Student: The binder, a nanobody, covers a patch of strands and adjoining loops on its target, a Tat pathway signal sequence domain protein.

The target sequence is MKNALAIIFALCCASPAIAQDTPVAPENAAAFTLELNALHPAAAGCRVTFLATNELGSQLDRASVEMALFDSAGTIDRIVTLDFRALSQGKTKVLQFELAGLDCDNVGRVLINDITACEGPDLVATACLAGLVTTTRSDIAFGA

The starting nanobody is EVQLVESGGGLVQAGGSLRLSCVASGITFGDSETAWYRQPPGNERDWVATIAYSITKYADSVKGRFTVSRDNAKNTLYLQMNSLEPEDTATYYCWDQFRDIWGQGTLVTVSS

Predicted starting complex, target first:
């Protein structure tokens, strides 16, 4: 005589496992790093060495940077645009630039005055400035 | 093809004047650093004058006698050379810093 007790089997609904991304470390901000590495006297001026590192997350097909150089008294010496050319993601490149008639010992500051090109297939034009990191291995102040 | 072409060299008497020109093709000078160098016979190439943006600079040996200028409408760098001396005898070269390119040179001979 009568009464079915329904045994409710609790089906464990396995939620589809969304693979957790790796724990988010503090996000490595996209970076375009310029290091003022050295100034060396050359016969007809000053040879300036930079290291450039592309950590913007994409190919950099061209970067160019307008720099203002100041003498040791703080007076403008010149404004030049330097071509850092192409730089693959994750690459560090050494670039040397000759500056005509410049006494290396009379350079007091190098200012990044503008980013005049920041070109790559997946880069917005502002990416190089937004990611700009500067450092110097010299006694000369270097930065934006 | 990117090229710098100098002209205006020649033979001139001491005390005379010459104007050198450097025409760029395949690039635009704009406000970038451009310079004149010279190589005296049997000597190293020496810096003469620079223009970058609106700032001009001169080697001490030419200051007051030479004037560098640039006409961006003509994409041309100039060197006005006055009061020429025999020591100014050299091949004169145009240089563009941004692309690190040189012209072929133009010979200036200053006779006494």
């Amino acid at each position: 005589m009568k009464n079915a007790l329904a045994i409710i089997f609790a089906l464990c609904c396995a939620s589809p496992a969304i693979a957790q991304d790796t724990p988010v470390a503090p996000e490595n901000a996209a970076a375009f790093t310029l290091e003022l590495n050295a100034l060396h006297p050359a016969a007809a001026g000053c040879r300036v060495t930079f290291l450039a590192t592309n950590e913007l997350g994409s190919q950099l097909d061209r970067a160019s940077v307008e720099m203002a150089l100041f003498d040791s008294a703080g007076t403008i010496d010149r404004i030049v645009t330097l071509d850092f050319r192409a730089l693959s993601q994750g690459k560090t490149k050494v670039l040397q630039f000759e500056l005509a008639g410049l006494d290396c010992d009379n350079v007091g500051r190098v200012l990044i005055n503008d980013i005049t090109a920041c070109e790559g297939p997946d880069l917005v034009a502002t990416a190089c400035l937004a990611g700009l990191v500067t450092t110097t291995r010299s006694d000369i102040a270097f930065g934006a | 093809e990117v090229q710098l072409v100098e002209s205006g060299g020649g033979l001139v008497q001491a005390g005379g004047s010459l104007r050198l020109s450097c025409v760029a093709s395949g690039i635009t000078f704009g406000d970038s650093e451009t310079a004149w160098y010279r190589q005296p016979p049997g000597n190293e190439r020496d810096w003469v004058a620079t223009i970058a943006y609106s700032i001009t600079k001169y080697a001490d040996s030419v200051k007051g006698r030479f004037t560098v200028s640039r006409d961006n409408a003509k994409n041309t760098l100039y060197l006005q050379m006055n009061s020429l001396e025999p020591e100014d005898t050299a091949t004169y070269y145009c240089w563009d810093q941004f692309r690190d390119i040189w012209g072929q040179g133009t010979l200036v001979t200053v006779s006494s």

Numbering runs sequentially along each chain, with no antibody scheme. What holds them together?

Tutor: Binder E33 and K57 form salt bridges with target R78 and D77. Binder Y53 and I55 lie along target I76, D77 and I79, while F98 rests on target S64 and T81 to D83. These structures and all the outcomes are computed predictions, untested by experiment. Each trial mutates the template, meaning the leading design at that point.

Student: Would A52L/I55F tighten or loosen the grip on the target?

Tutor: Loosen it greatly, the predictions say. In CDR2, A52 grazes target I79, and I55 sits against target I76 and D77. With both enlarged, no reliable binding arrangement emerges. Crowding is plausible, but neither mutation can be singled out.

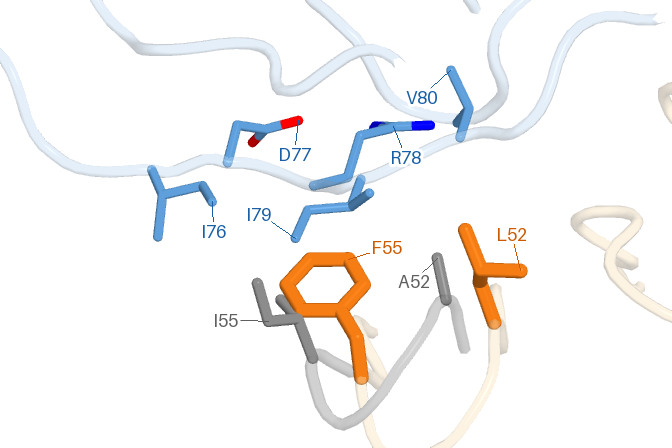
A52L/I55F beside target I76 to V80, with old side chains gray, new ones orange and target residues blue. In every panel, a dashed line is a polar contact in that particular model; the discussion ignores those that don't recur across predictions.

Student: Give me a call on F98Q: keep, cut, or indifferent?

Tutor: Cut; predicted binding worsens sharply. The CDR3 phenylalanine lies across target S64, T81, L82 and D83. With glutamine, the binder has no dependable placement, perhaps because a flexible amide cannot replace that broad, flat ring.

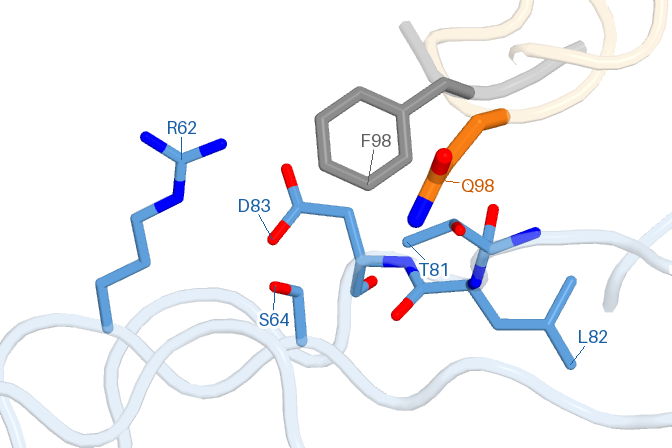
F98Q laid onto the template's pose, near target R62, S64 and T81 to D83.

Student: How does Y53T/F98Y alter the way the binder recognises the target?

Tutor: Predicted recognition worsens. Y98 still covers target T81 to D83 and hydrogen-bonds to target R62 and S64. In CDR2, however, T53 only brushes target I79, where tyrosine rested firmly, and binder I55 trades target I76 for R78. Either mutation could be responsible; new hydrogen bonds evidently guarantee nothing.

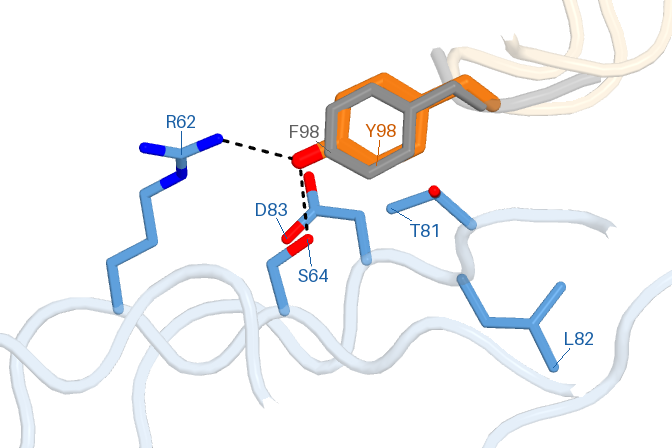
F98Y with target R62, S64 and T81 to D83.

Student: Classify the effect of F98E on binding as increased, decreased, or unchanged.

Tutor: Decreased, and heavily, as modelled. The ring's packing is given up, and no trustworthy complex forms. Glutamate would bring a negative charge near target D83, but neutral glutamine also fares badly, so losing the ring is the simpler inference.

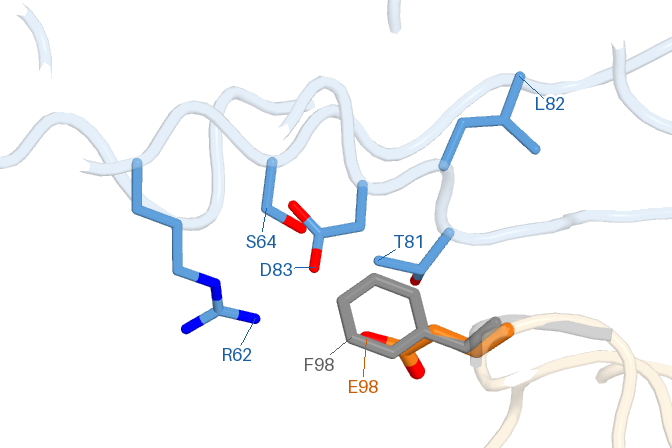
F98E among target R62, S64 and T81 to D83.

Student: Would A35L/R99K tighten or loosen the grip?

Tutor: The expected grip is much looser. A35 in CDR1 just reaches target A100, and R99 in CDR3 sits near the like-charged target R62. The variant cannot be placed reliably. Leucine may lack room, and lysine retains the positive charge, but their effects are not separable.

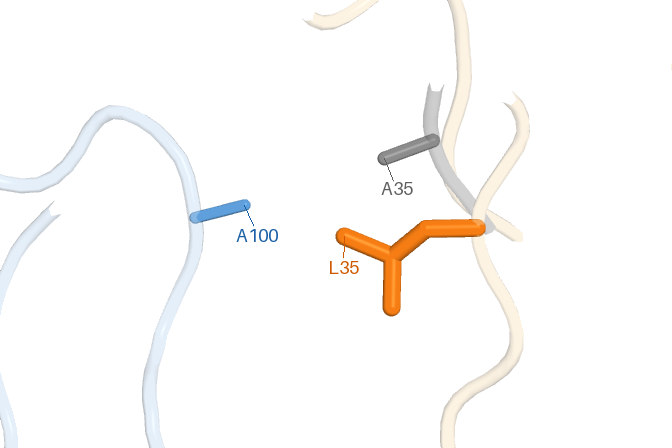
A35L next to target A100.

Student: What is your call on Y53H?

Tutor: Keep; predicted binding improves greatly. Like tyrosine, histidine leans on target I79, but it also hydrogen-bonds to target E66, and binder I55 gains contact with target R78. A compact ring with polar nitrogens seems to suit a spot where a hydrophobic side chain neighbours an acidic one. The template now carries H53.

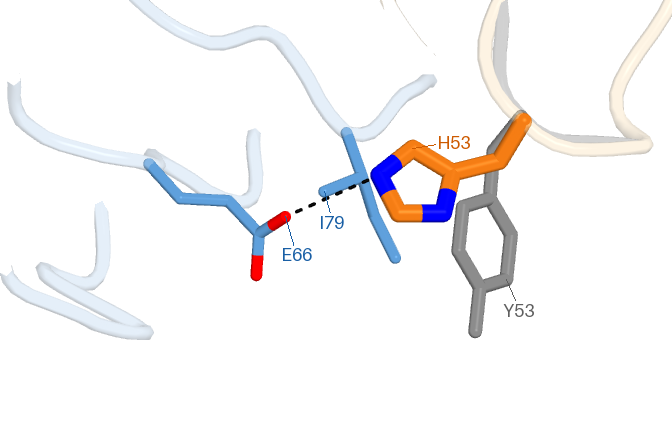
Y53H with target E66 and I79.

Student: How does A52H/I55V alter recognition?

Tutor: It becomes far worse in the prediction. A52 has only slight contact with target I79, while I55 spans target I76 to R78; the variant finds no convincing position. Histidine might crowd the strand, or the shorter valine might cover too little of it.

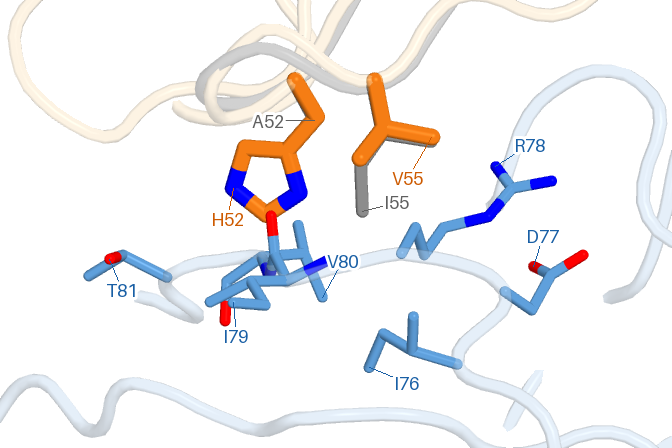
A52H/I55V laid onto the template's pose, along target I76 to T81.

Student: Is binding increased, decreased, or unchanged with F98I?

Tutor: Decreased, by the computation. Isoleucine merely skims target T81 and D83, losing the ring's hold on S64 and L82. Binder Q97 gains a hydrogen bond to the target T81 backbone, and binder E33 meets target L99, without making up the difference. Hydrophobicity alone seems insufficient; shape probably matters too.

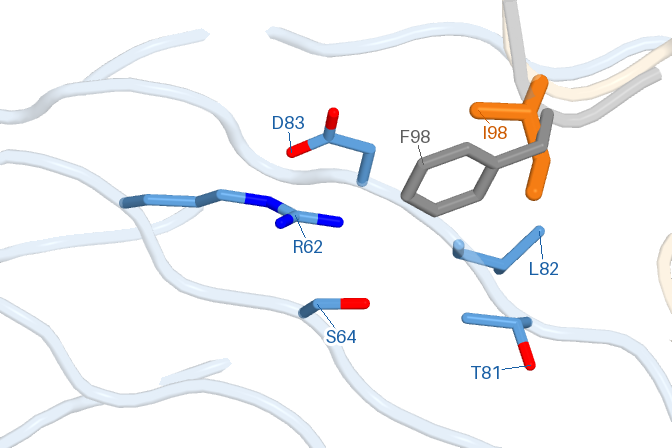
F98I beside target R62, S64 and T81 to D83.

Student: Would E33Y tighten or loosen the grip?

Tutor: Loosen it considerably, as predicted. E33 in CDR1 pairs with target R78 and hydrogen-bonds to the target A100 backbone. Tyrosine leaves the complex unresolved. Being bulky and uncharged, it cannot form that salt bridge, which likely helps position the binder.

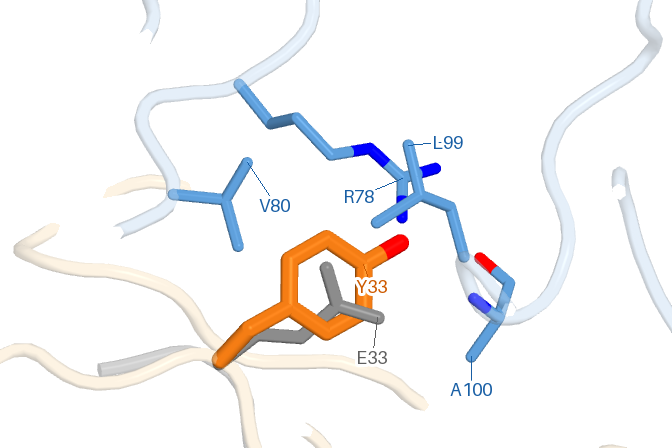
E33Y laid onto the template's pose, near target R78, V80, L99 and A100.

Student: Keep, cut, or indifferent on E33D/F98I?

Tutor: Cut; modelled binding falls steeply. No credible arrangement replaces E33's links to target R78 and A100 or the ring's packing. F98I alone is less damaging, so E33D appears to add harm. Aspartate preserves the charge but, one carbon shorter, may not reach.

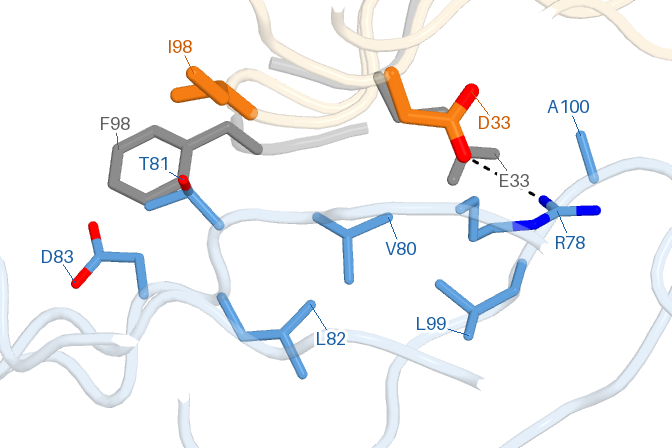
E33D/F98I with target R78, V80 to D83, L99 and A100.

Student: What does A52M do to recognition?

Tutor: Predicted recognition worsens markedly. Alanine's light touch on target I79 gives way to methionine lying against target R78, and binder I55 loses target I76. This mutation comes alone and supports the suspicion that position 52 has little room, as leucine and histidine suggest.

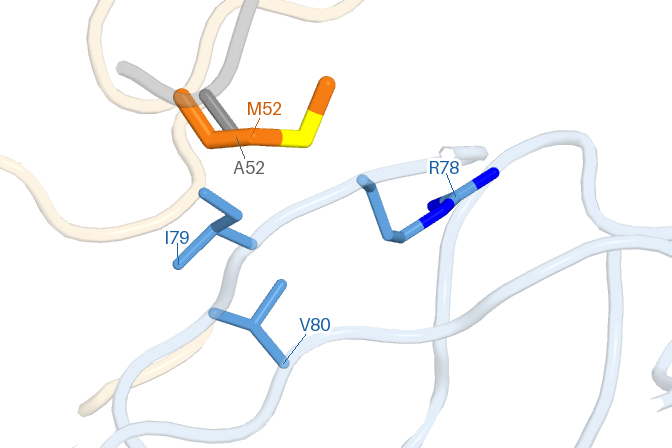
A52M alongside target R78, I79 and V80.

Student: How would you classify the effect of H53W/K57E?

Tutor: Predicted binding is strongly decreased. H53 engages target E66 and I79, and K57 in CDR2 pairs with target D77; the variant has no well-defined binding position. Tryptophan may be too large, and glutamate would face another acid. Either could explain it.

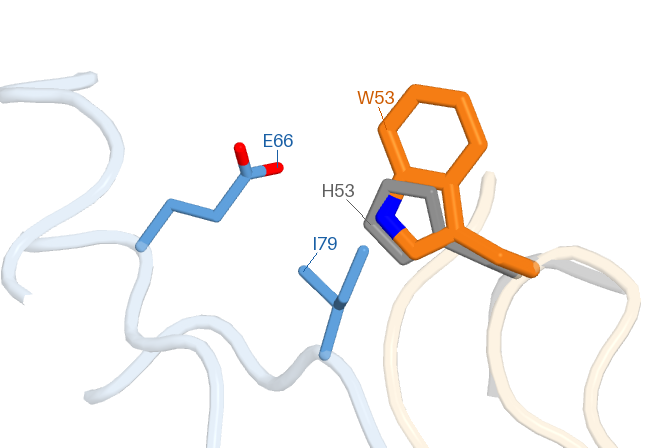
H53W laid onto the template's pose, by target E66 and I79.

Student: Would T34N/A52S tighten or loosen the grip?

Tutor: Tighten it, according to the predictions. Where alanine grazes target I79, serine hydrogen-bonds to its backbone, adding a polar group with little bulk. Binder S32 now touches target T81 and bonds to its backbone, and binder I55 reaches target I79. Position 34 in CDR1 makes no lasting target contact before or after, but could act indirectly, so the credit belongs to the pair. Both join H53 in the template.

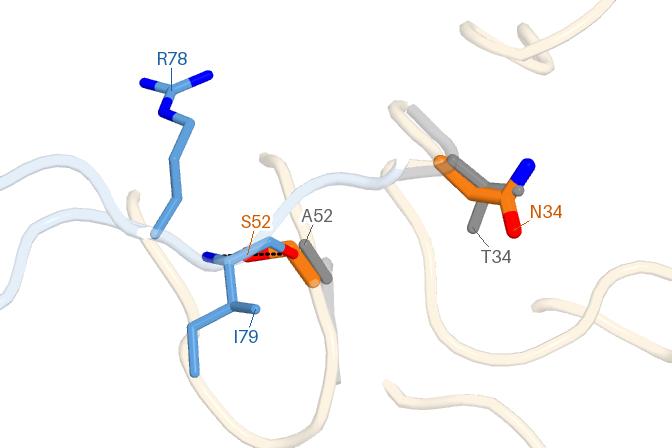
T34N/A52S with target R78 and I79.

Student: Your call on K57Y?

Tutor: Cut; expected binding is much weaker. Tyrosine lies against target D77 and R78 and hydrogen-bonds to their backbones, but lysine's salt bridge to D77 is gone. Binder S32 also lets go of target T81, and binder I55 of target R78. The charge pairing apparently matters more than the added contacts.

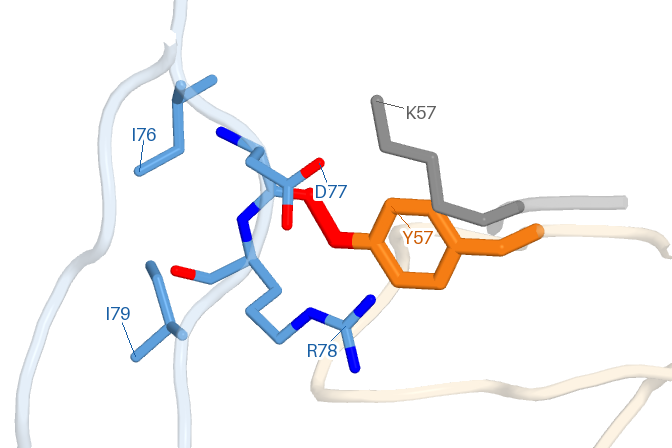
K57Y beside target I76 to I79.

Student: How does A35R/K57Y alter recognition?

Tutor: It worsens severely in the prediction, leaving no believable complex. A long, charged arginine replaces the alanine beside target A100, and the bridge to target D77 is removed again. K57Y is already very harmful alone, so arginine's share is uncertain.

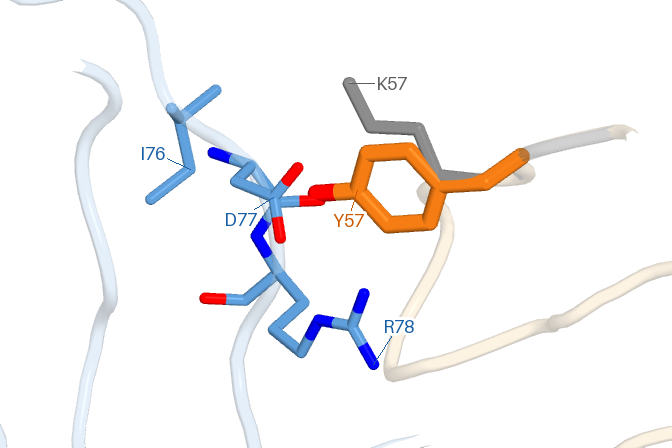
K57Y laid onto the template's pose, near target I76 to R78.

Student: Which design comes out best overall?

Tutor: The one carrying T34N/A52S/Y53H. It is predicted to bind far better than the start, with a confidently modelled interface.

Its sequence is EVQLVESGGGLVQAGGSLRLSCVASGITFGDSENAWYRQPPGNERDWVATISHSITKYADSVKGRFTVSRDNAKNTLYLQMNSLEPEDTATYYCWDQFRDIWGQGTLVTVSS

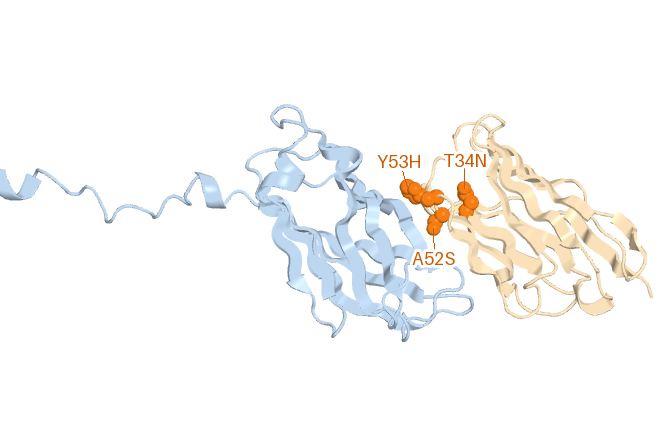
The whole final complex, with the target pale blue, the binder pale orange and side chains differing from the start as orange spheres.

Student: So what does this target want from a binder?

Tutor: The predictions favor two charge pairs: binder E33, with glutamate's full reach, against target R78, and binder K57 against target D77. They favor phenylalanine at binder 98, covering target S64 and T81 to D83, and histidine at 53, linking target E66 and I79. Binder 52 does best small, with serine, alongside N34, bonding to the target I79 backbone, while binder S32 bonds to that of target T81.

Binder I55 lies on target I76, R78 and I79, though it is never changed alone. Binder Y37, W47 and W95 supply aromatic packing around target A100, with no alternatives tried.

The predictions argue against bulk at binder 52, non-aromatic replacements at 98, and giving up either salt bridge. Enlarging binder A35 also looks risky, though that evidence comes only from paired mutations.